The starting design is a nanobody modelled against a mostly helical patch of 5-carboxymethyl-2-hydroxymuconate Delta-isomerase from Gammaproteobacteria. All structures and binding outcomes here are predictions, with no experimental measurements behind them.

Target sequence: MPHCIVEYSANLNGQALVDLVHQGALASELFQAQGSDIKVRAIPYSEFKTGSVDISFIHVTMRILSGRNDEQKTMLTQRVLMQLQTLIKVDCSLSVEVVDIDRETYSKVVV

Starting nanobody: QVQLAESGGGLVQAGGSLRLSCAASGRTSSLIGMGWFRQAPGKERDFVAGIELKYEGLYYADSVKGRFTITRDNYKNTLYLQMDSLKPEDTAVYYCKGLERVGGPHEFDAVWGQGTLVTVSS

Here is the predicted structure of the unmutated complex.
Amino acid sequence: MPHCIVEYSANLNGQALVDLVHQGALASELFQAQGSDIKVRAIPYSEFKTGSVDISFIHVTMRILSGRNDEQKTMLTQRVLMQLQTLIKVDCSLSVEVVDIDRETYSKVVV
Amino acid sequence: QVQLAESGGGLVQAGGSLRLSCAASGRTSSLIGMGWFRQAPGKERDFVAGIELKYEGLYYADSVKGRFTITRDNYKNTLYLQMDSLKPEDTAVYYCKGLERVGGPHEFDAVWGQGTLVTVSS
């Protein structure tokens, strides 16, 4: 049940980023077919610093149920990174990470 | 460091075909992905197609799906773009892009070729 959080500099198109992250997670084939369980949300930042020269940024946190190995997680982050690069070409720091959700303490219902 | 060199551009009539090549040289073992972008006059550089070199994923822009095919010759470190059913809106400078591993274990830089012009006449 992935929860994907996109933090980005406010000059970027947040909805486009949400769509690309969803597509990258779907393309990993680690989740249910059609991506029905993949949830993506984004939050813009108006105040930020990205080193000595301020460029745009995108940071994606992929919260996924525990149990995948490092190769699966690396494939997931690189596919999401590849999707983002179909839109973002220059002057942007892009990063994607995976954080495990503890299966034993996770609860969900769709109503 | 990786260098990329495009070739195969030219003038073609609508409905025609062209095949673009992108030869990679230098530290080609550091590449994890390659792709094609294009820039029409007065427009931003747009994604066309891409390939993952390890995981072999293929990516196409919606505007070219079914008409363009991306392939790679691993022996020659050359990326190809077969462009069929060309339309005037495909007119652009086509750029090859590589994603090169640098620094840390999963840190990458983009590398670009010089571009090759494709003109599709109506």

Residues are numbered sequentially along each chain, not by an antibody scheme. In the nanobody's CDR2, E52 and K54 form salt bridges with target R79 and E71, respectively. Binder Y55 hydrogen-bonds to target E71 and lies against M75 and Q78, while binder Y59 covers target M82 and Q83. From CDR3, K97 and L99 meet target Q85, and F108 rests on target L81. Framework residues F37, R45 and F47 extend the interface to target T86 and K89.

Each candidate is made from, and compared with, the best design so far, called the template. All substitutions are in the nanobody.

## Candidate 1: E52D, Y55F, A110P

Together, E52D, Y55F and A110P leave computed binding about level. The shorter D52 loses the salt bridge to target R79. F55 gives up the hydrogen bond to target E71 but adds contact with T74 and a backbone hydrogen bond with R79. Binder K54 also loses its salt bridge, and position 110 stays off the interface. Gains may offset losses, and the starting design remains the template.

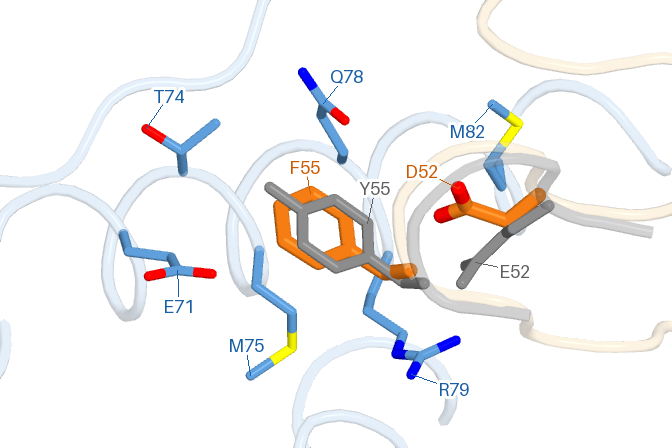
Y55F and E52D near target E71, M75, R79 and M82, with old side chains in gray, new ones in orange and target residues in blue. Only one of the repeated predictions is pictured each time, with dashes for its possible hydrogen bonds; the discussion ignores those that don't recur across predictions.

## Candidate 2: Y59K

Y59K is predicted to impair binding severely. A flexible, charged chain replaces the ring that covers target M82 and Q83, and no reliable binding pose emerges. Lost packing and repulsion from nearby target R79 are both plausible causes.

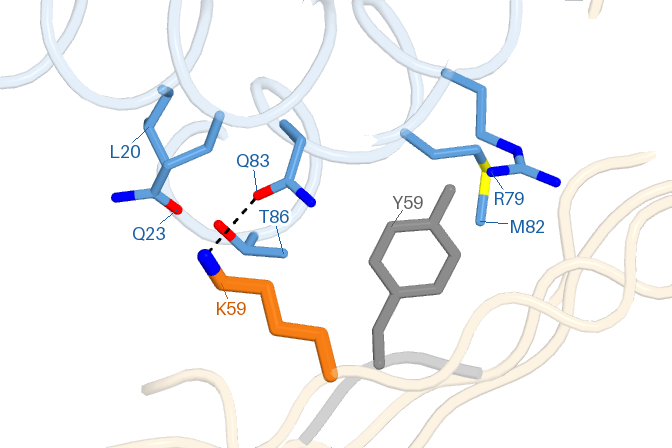
Y59K beside target R79, M82, Q83 and T86.

## Candidate 3: Y59F, L99F, F108Y

With Y59F, L99F and F108Y, computed binding goes down sharply. These alter the side chains facing target M82 and Q83, Q85, and L81, respectively. The complex is too uncertain to show whether the missing hydroxyl at 59 or the added bulk in CDR3 matters more.

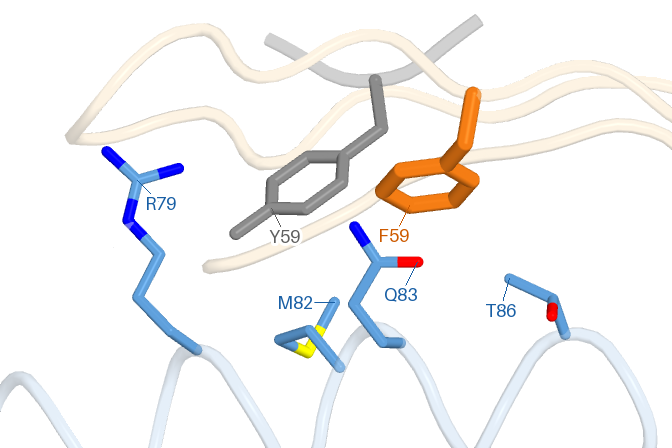
Y59F with target R79, M82, Q83 and T86.

## Candidate 4: Y59W

Y59W alone underperforms the template in silico by a wide margin. Tryptophan keeps the contact with target M82 but loses Q83, although binder F37 gains contact with target T86. The larger ring seems to sit poorly among its present neighbours.

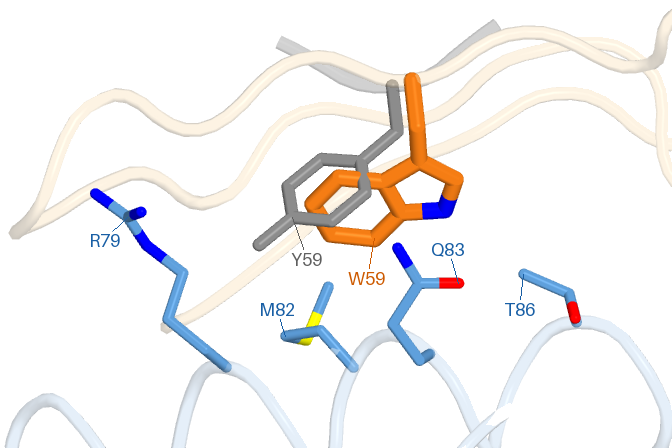
Y59W alongside target M82, Q83 and T86.

## Candidate 5: Y55L, G57Q, K97N

The combination of Y55L, G57Q and K97N is expected to hurt badly. It removes the side chains that hydrogen-bond to target E71 and Q85 and adds one near R79. Without a dependable pose, none of the three can be singled out.

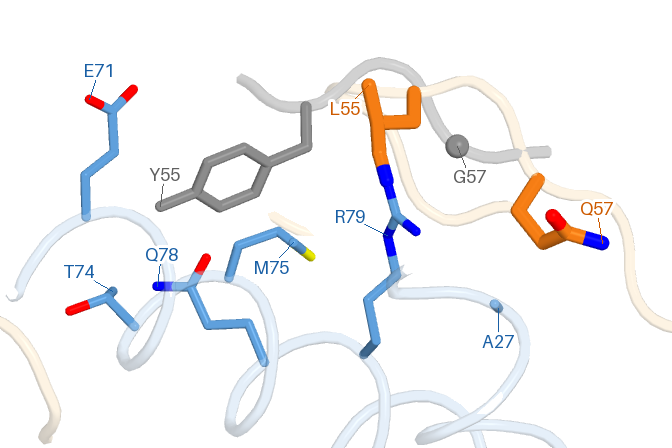
Y55L and G57Q near target A27, E71, M75 and R79.

## Candidate 6: I32A, Y55V, K97R, L99P

As a set, I32A, Y55V, K97R and L99P are predicted to be very harmful. Valine offers target M75 and Q78 much less surface than tyrosine, both partners of target Q85 change, and proline may distort CDR3. These remain guesses, since the nanobody cannot be placed with confidence.

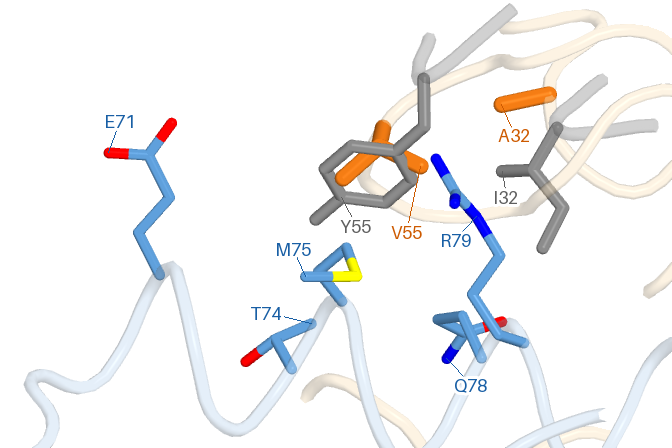
Y55V and I32A with target E71, M75 and Q78.

## Candidate 7: Y55K, G57T, Y59H

Y55K, G57T and Y59H send computed binding far down. Both tyrosines that lie along the target helix give way to more polar residues, which may suit its M75 and M82 poorly. No trustworthy pose is available to check this.

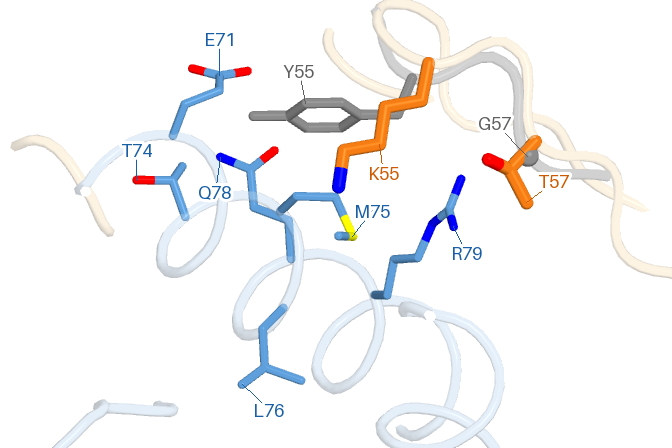
Y55K and G57T, laid onto the template's pose, near target E71, M75 and R79.

## Candidate 8: I32E

I32E is predicted to be harmless, with no clear benefit. Either side chain only grazes target Q78, which may explain why a new charge is tolerated. Binder H106 gains a hydrogen bond to that glutamine, but the substitution is not carried forward.

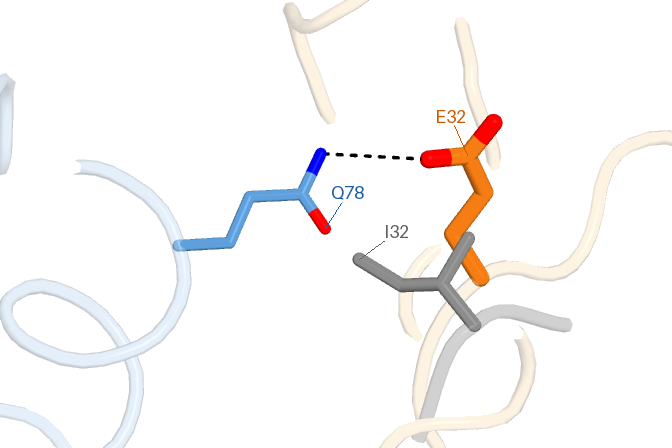
I32E next to target Q78.

## Candidate 9: Y55W

Y55W outperforms the template in silico. Tryptophan preserves the hydrogen bond to target E71 and the packing against M75 and Q78, and now also presses against E71 and T74. Binder E52 adds packing with target R79. The indole probably helps by offering a broader face while retaining a hydrogen-bond donor. This candidate becomes the template.

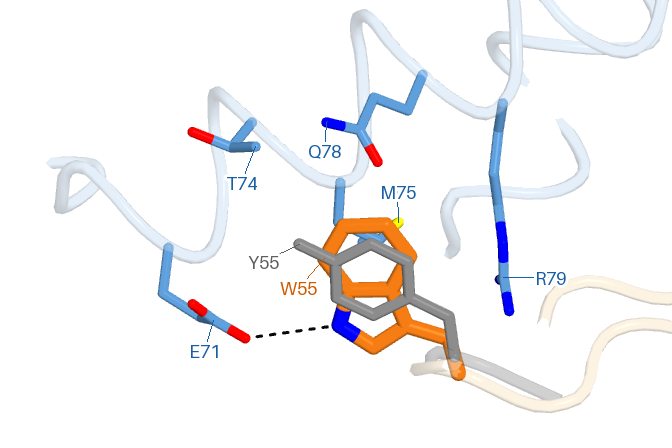
Y55W among target E71, T74, M75 and Q78.

## Candidate 10: S29D, G57Y, G104R

Adding S29D, G57Y and G104R is predicted to improve binding. Where glycine hardly reaches target R79, Y57 lies against both R79 and A27. Binder Y59 gains a hydrogen bond to the R79 backbone, while binder R45 loses its bond to target K89 and binder F108 its packing with target L81. Positions 29 and 104 make no lasting contact before or after, so Y57 is the likeliest contributor, though it is not tested alone. All three enter the template.

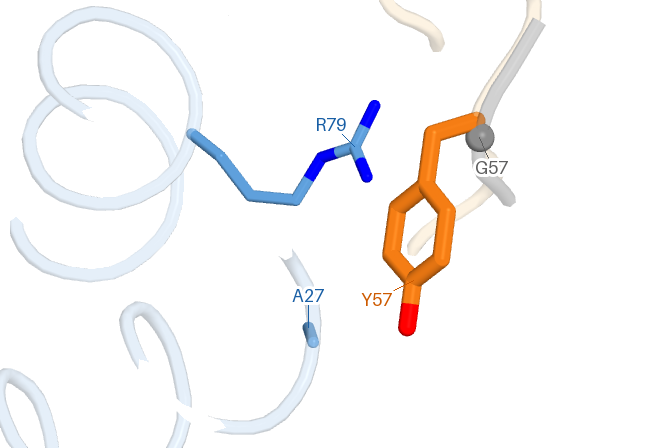
G57Y with target A27 and R79.

## Candidate 11: I32N, E52D, W55V, F108M

With I32N, E52D, W55V and F108M, the design underperforms heavily in silico. Valine is unlikely to span target E71 to Q78 as tryptophan does, and the acid facing target R79 is shortened too. The pose is unresolved, so the loss cannot be apportioned.

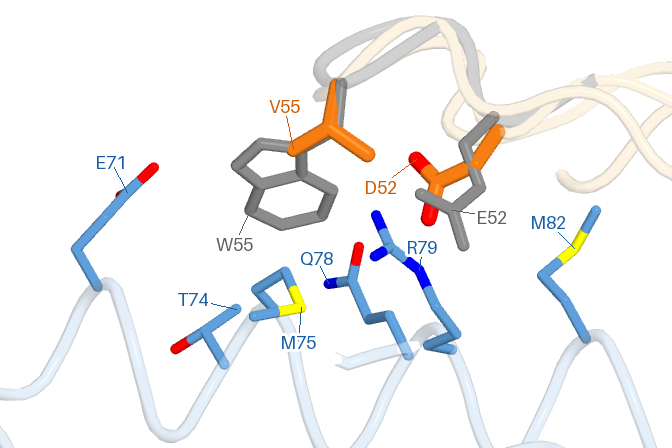
W55V and E52D, laid onto the template's pose, near target E71, M75, R79 and M82.

## Candidate 12: E52D, K54T, P105D

E52D, K54T and P105D together are expected to hurt. The salt bridges to target R79 and E71 both disappear, with D52 only brushing target M82 and T54 target Q78. Position 105 still makes no steady contact. Binder Y57 also leaves target A27, and binder Y59 loses its bond to the R79 backbone. New packing between binder L99 and target M82 apparently cannot compensate.

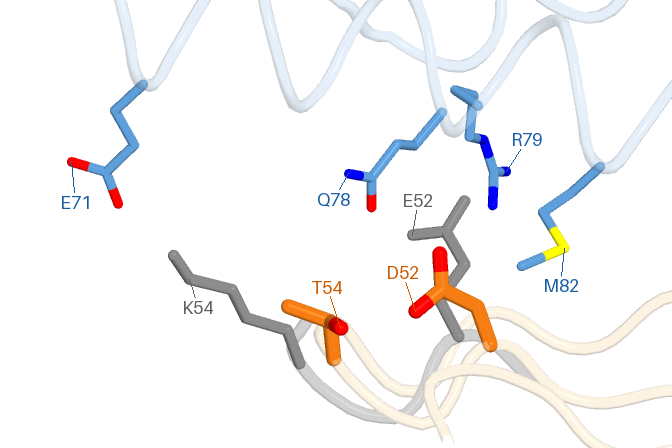
E52D and K54T beside target E71, Q78, R79 and M82.

## Candidate 13: K54D, Y59W, H106R

K54D, Y59W and H106R make little net difference to predicted binding. D54 forfeits the salt bridge to target E71, while R106 keeps histidine's hydrogen bond to target Q78. W59 loses the bond to the target R79 backbone but covers M82, Q83 and T86, more than it does in candidate 4. That coverage, with contacts gained by binder I32, F37 and R45, may balance the losses. The template is unchanged.

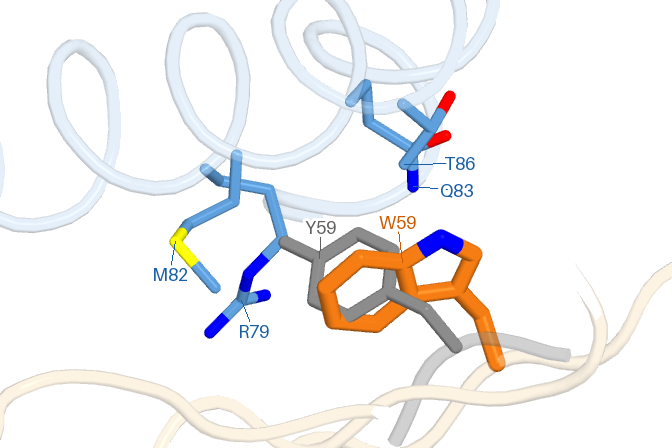
Y59W near target R79, M82, Q83 and T86.

## Candidate 14: E52D

On its own, E52D is predicted to impair binding. Aspartate still pairs with target R79 but, one methylene shorter, no longer rests on M82. Binder Y59 also loses its bond to the R79 backbone. These losses seem to outweigh renewed contacts with target K89 and L81, and E52 stays.

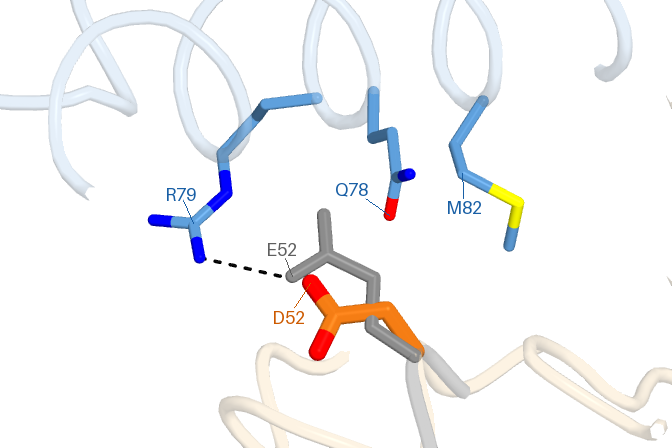
E52D with target Q78, R79 and M82.

## Candidate 15: W55F

With W55F, computed binding goes down. Phenylalanine holds on to target T74 and M75 but loses Q78 and E71, having a smaller ring and no side-chain donor. Binder K54 and H106 lose their polar links to target E71 and Q78 as well. An aromatic ring alone appears insufficient to match tryptophan, which is retained.

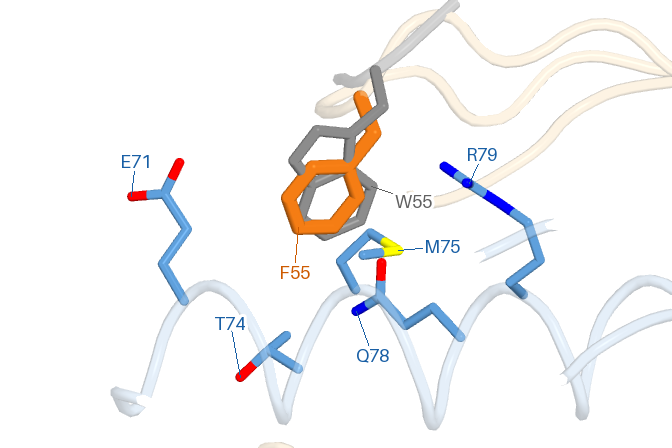
W55F alongside target E71, T74, M75 and Q78.

## Candidate 16: E52D, Y59W, H106R

Combining E52D, Y59W and H106R roughly matches the template in silico. D52 trades the salt bridge with target R79 for a hydrogen bond to Q78 and keeps contact with M82. W59 lies against target R79 and M82, bonding to Q83 in place of the R79 backbone, and R106 maintains the bond to target Q78. The other two substitutions seem to offset the cost of E52D, but the set is not adopted.

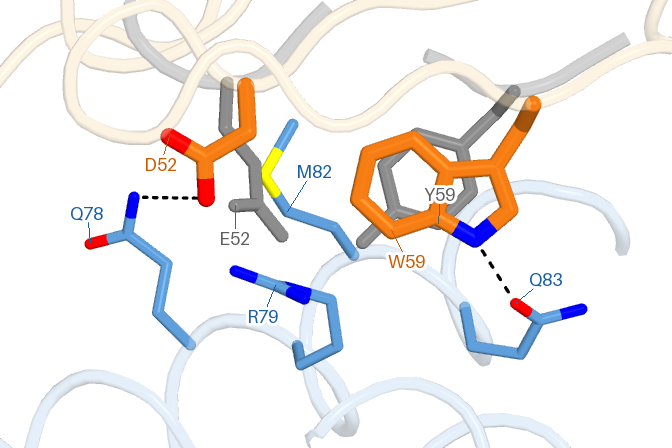
Y59W and E52D near target Q78, R79, M82 and Q83.

## Candidate 17: E52D, K54D, Y59W, H106R

Made together, E52D, K54D, Y59W and H106R are predicted to be helpful. D52 keeps the salt bridge to target R79 and the contact with M82, and adds a hydrogen bond to Q78. Position 54 leaves target E71 to bond with Q78, which binder R106 also holds while leaning on target T74. W59 spans target M82, Q83 and T86, and binder I32 and F37 gain packing.

Candidates 13 and 16 each lack just one of the two aspartates and show no gain, so the benefit appears to need both. A glutamine amide both donates and accepts hydrogen bonds, which may let target Q78 organize this cluster of acids and arginine. All four substitutions join the template.

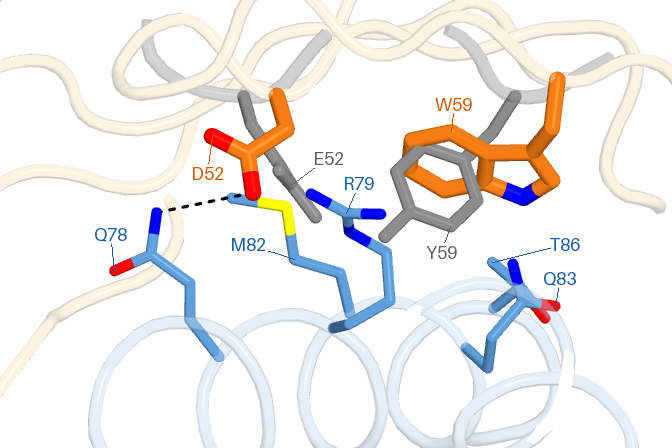
Y59W and E52D with target Q78, R79, M82, Q83 and T86.

## Candidate 18: I32P, R106Q, F108L

After I32P, R106Q and F108L, computed binding is essentially unchanged. P32 largely withdraws from target Q78 and M82, as L108 does from target L81. Q106 keeps contact with target T74 but loses the bond to Q78. The contacts do not explain why this costs so little, and the template stands.

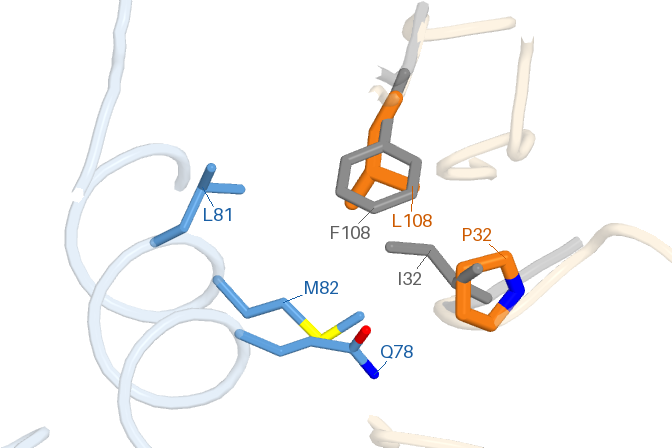
I32P and F108L beside target Q78, L81 and M82.

## Candidate 19: I32T, D52T, Y57F, L99Y

I32T, D52T, Y57F and L99Y are jointly predicted to impair binding greatly. T52 lacks the charge that pairs with target R79, and Y99 may crowd target M82 and Q85. The model yields no convincing pose, leaving the cause open.

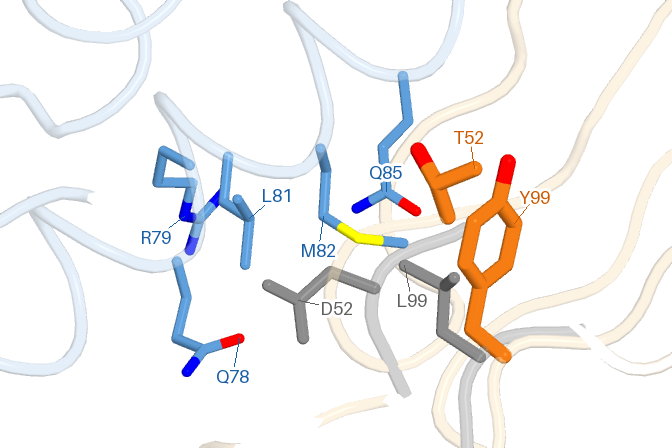
L99Y and D52T near target Q78, R79, M82 and Q85.

## The resulting design

Candidate 17 is the best design overall, with a confidently modelled interface and far better predicted binding than the start. It carries S29D, E52D, K54D, Y55W, G57Y, Y59W, G104R and H106R.

Final nanobody: QVQLAESGGGLVQAGGSLRLSCAASGRTDSLIGMGWFRQAPGKERDFVAGIDLDWEYLWYADSVKGRFTITRDNYKNTLYLQMDSLKPEDTAVYYCKGLERVGRPREFDAVWGQGTLVTVSS

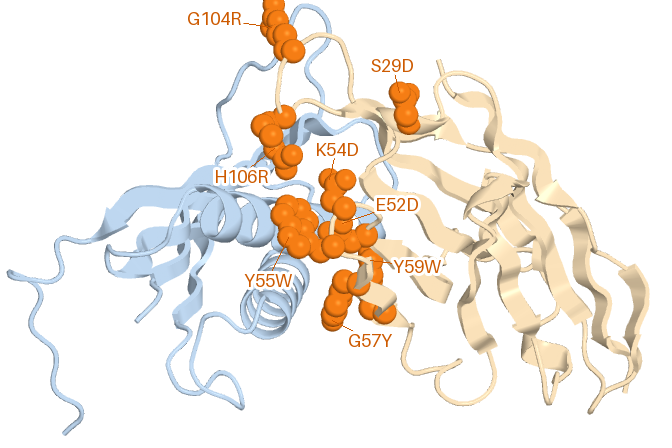
The whole final complex, with the target in pale blue, the binder in pale orange and side chains that differ from the start as orange spheres.

The predictions favor a binder that lays broad CDR2 aromatics along the target helix. Tryptophan at 55, over target T74, M75 and Q78, has the clearest support because it helps as a single substitution. Tyrosine at 57 reaches target A27 and R79, and tryptophan at 59 covers target M82, Q83 and T86. Beside these rings, the favored polar arrangement is aspartate at 52 and 54 with arginine at 106, all bonding to target Q78, with D52 also pairing with target R79. With that arrangement, a salt bridge to target E71 appears dispensable.

Binder K97 and L99 supply a hydrogen bond and aliphatic packing at target Q85, while framework F37, F47 and E44 through D46 hold target T86 and K89. Every candidate that changes 97 or 99 fares much worse in silico, though always alongside other substitutions. Positions 32 and 108 look more tolerant.

The predictions argue against lysine at 59 and smaller side chains at 55. They also discourage moving substitutions between designs piecemeal: E52D and Y59W each lower computed binding when tried alone, yet both belong to the most favored combination.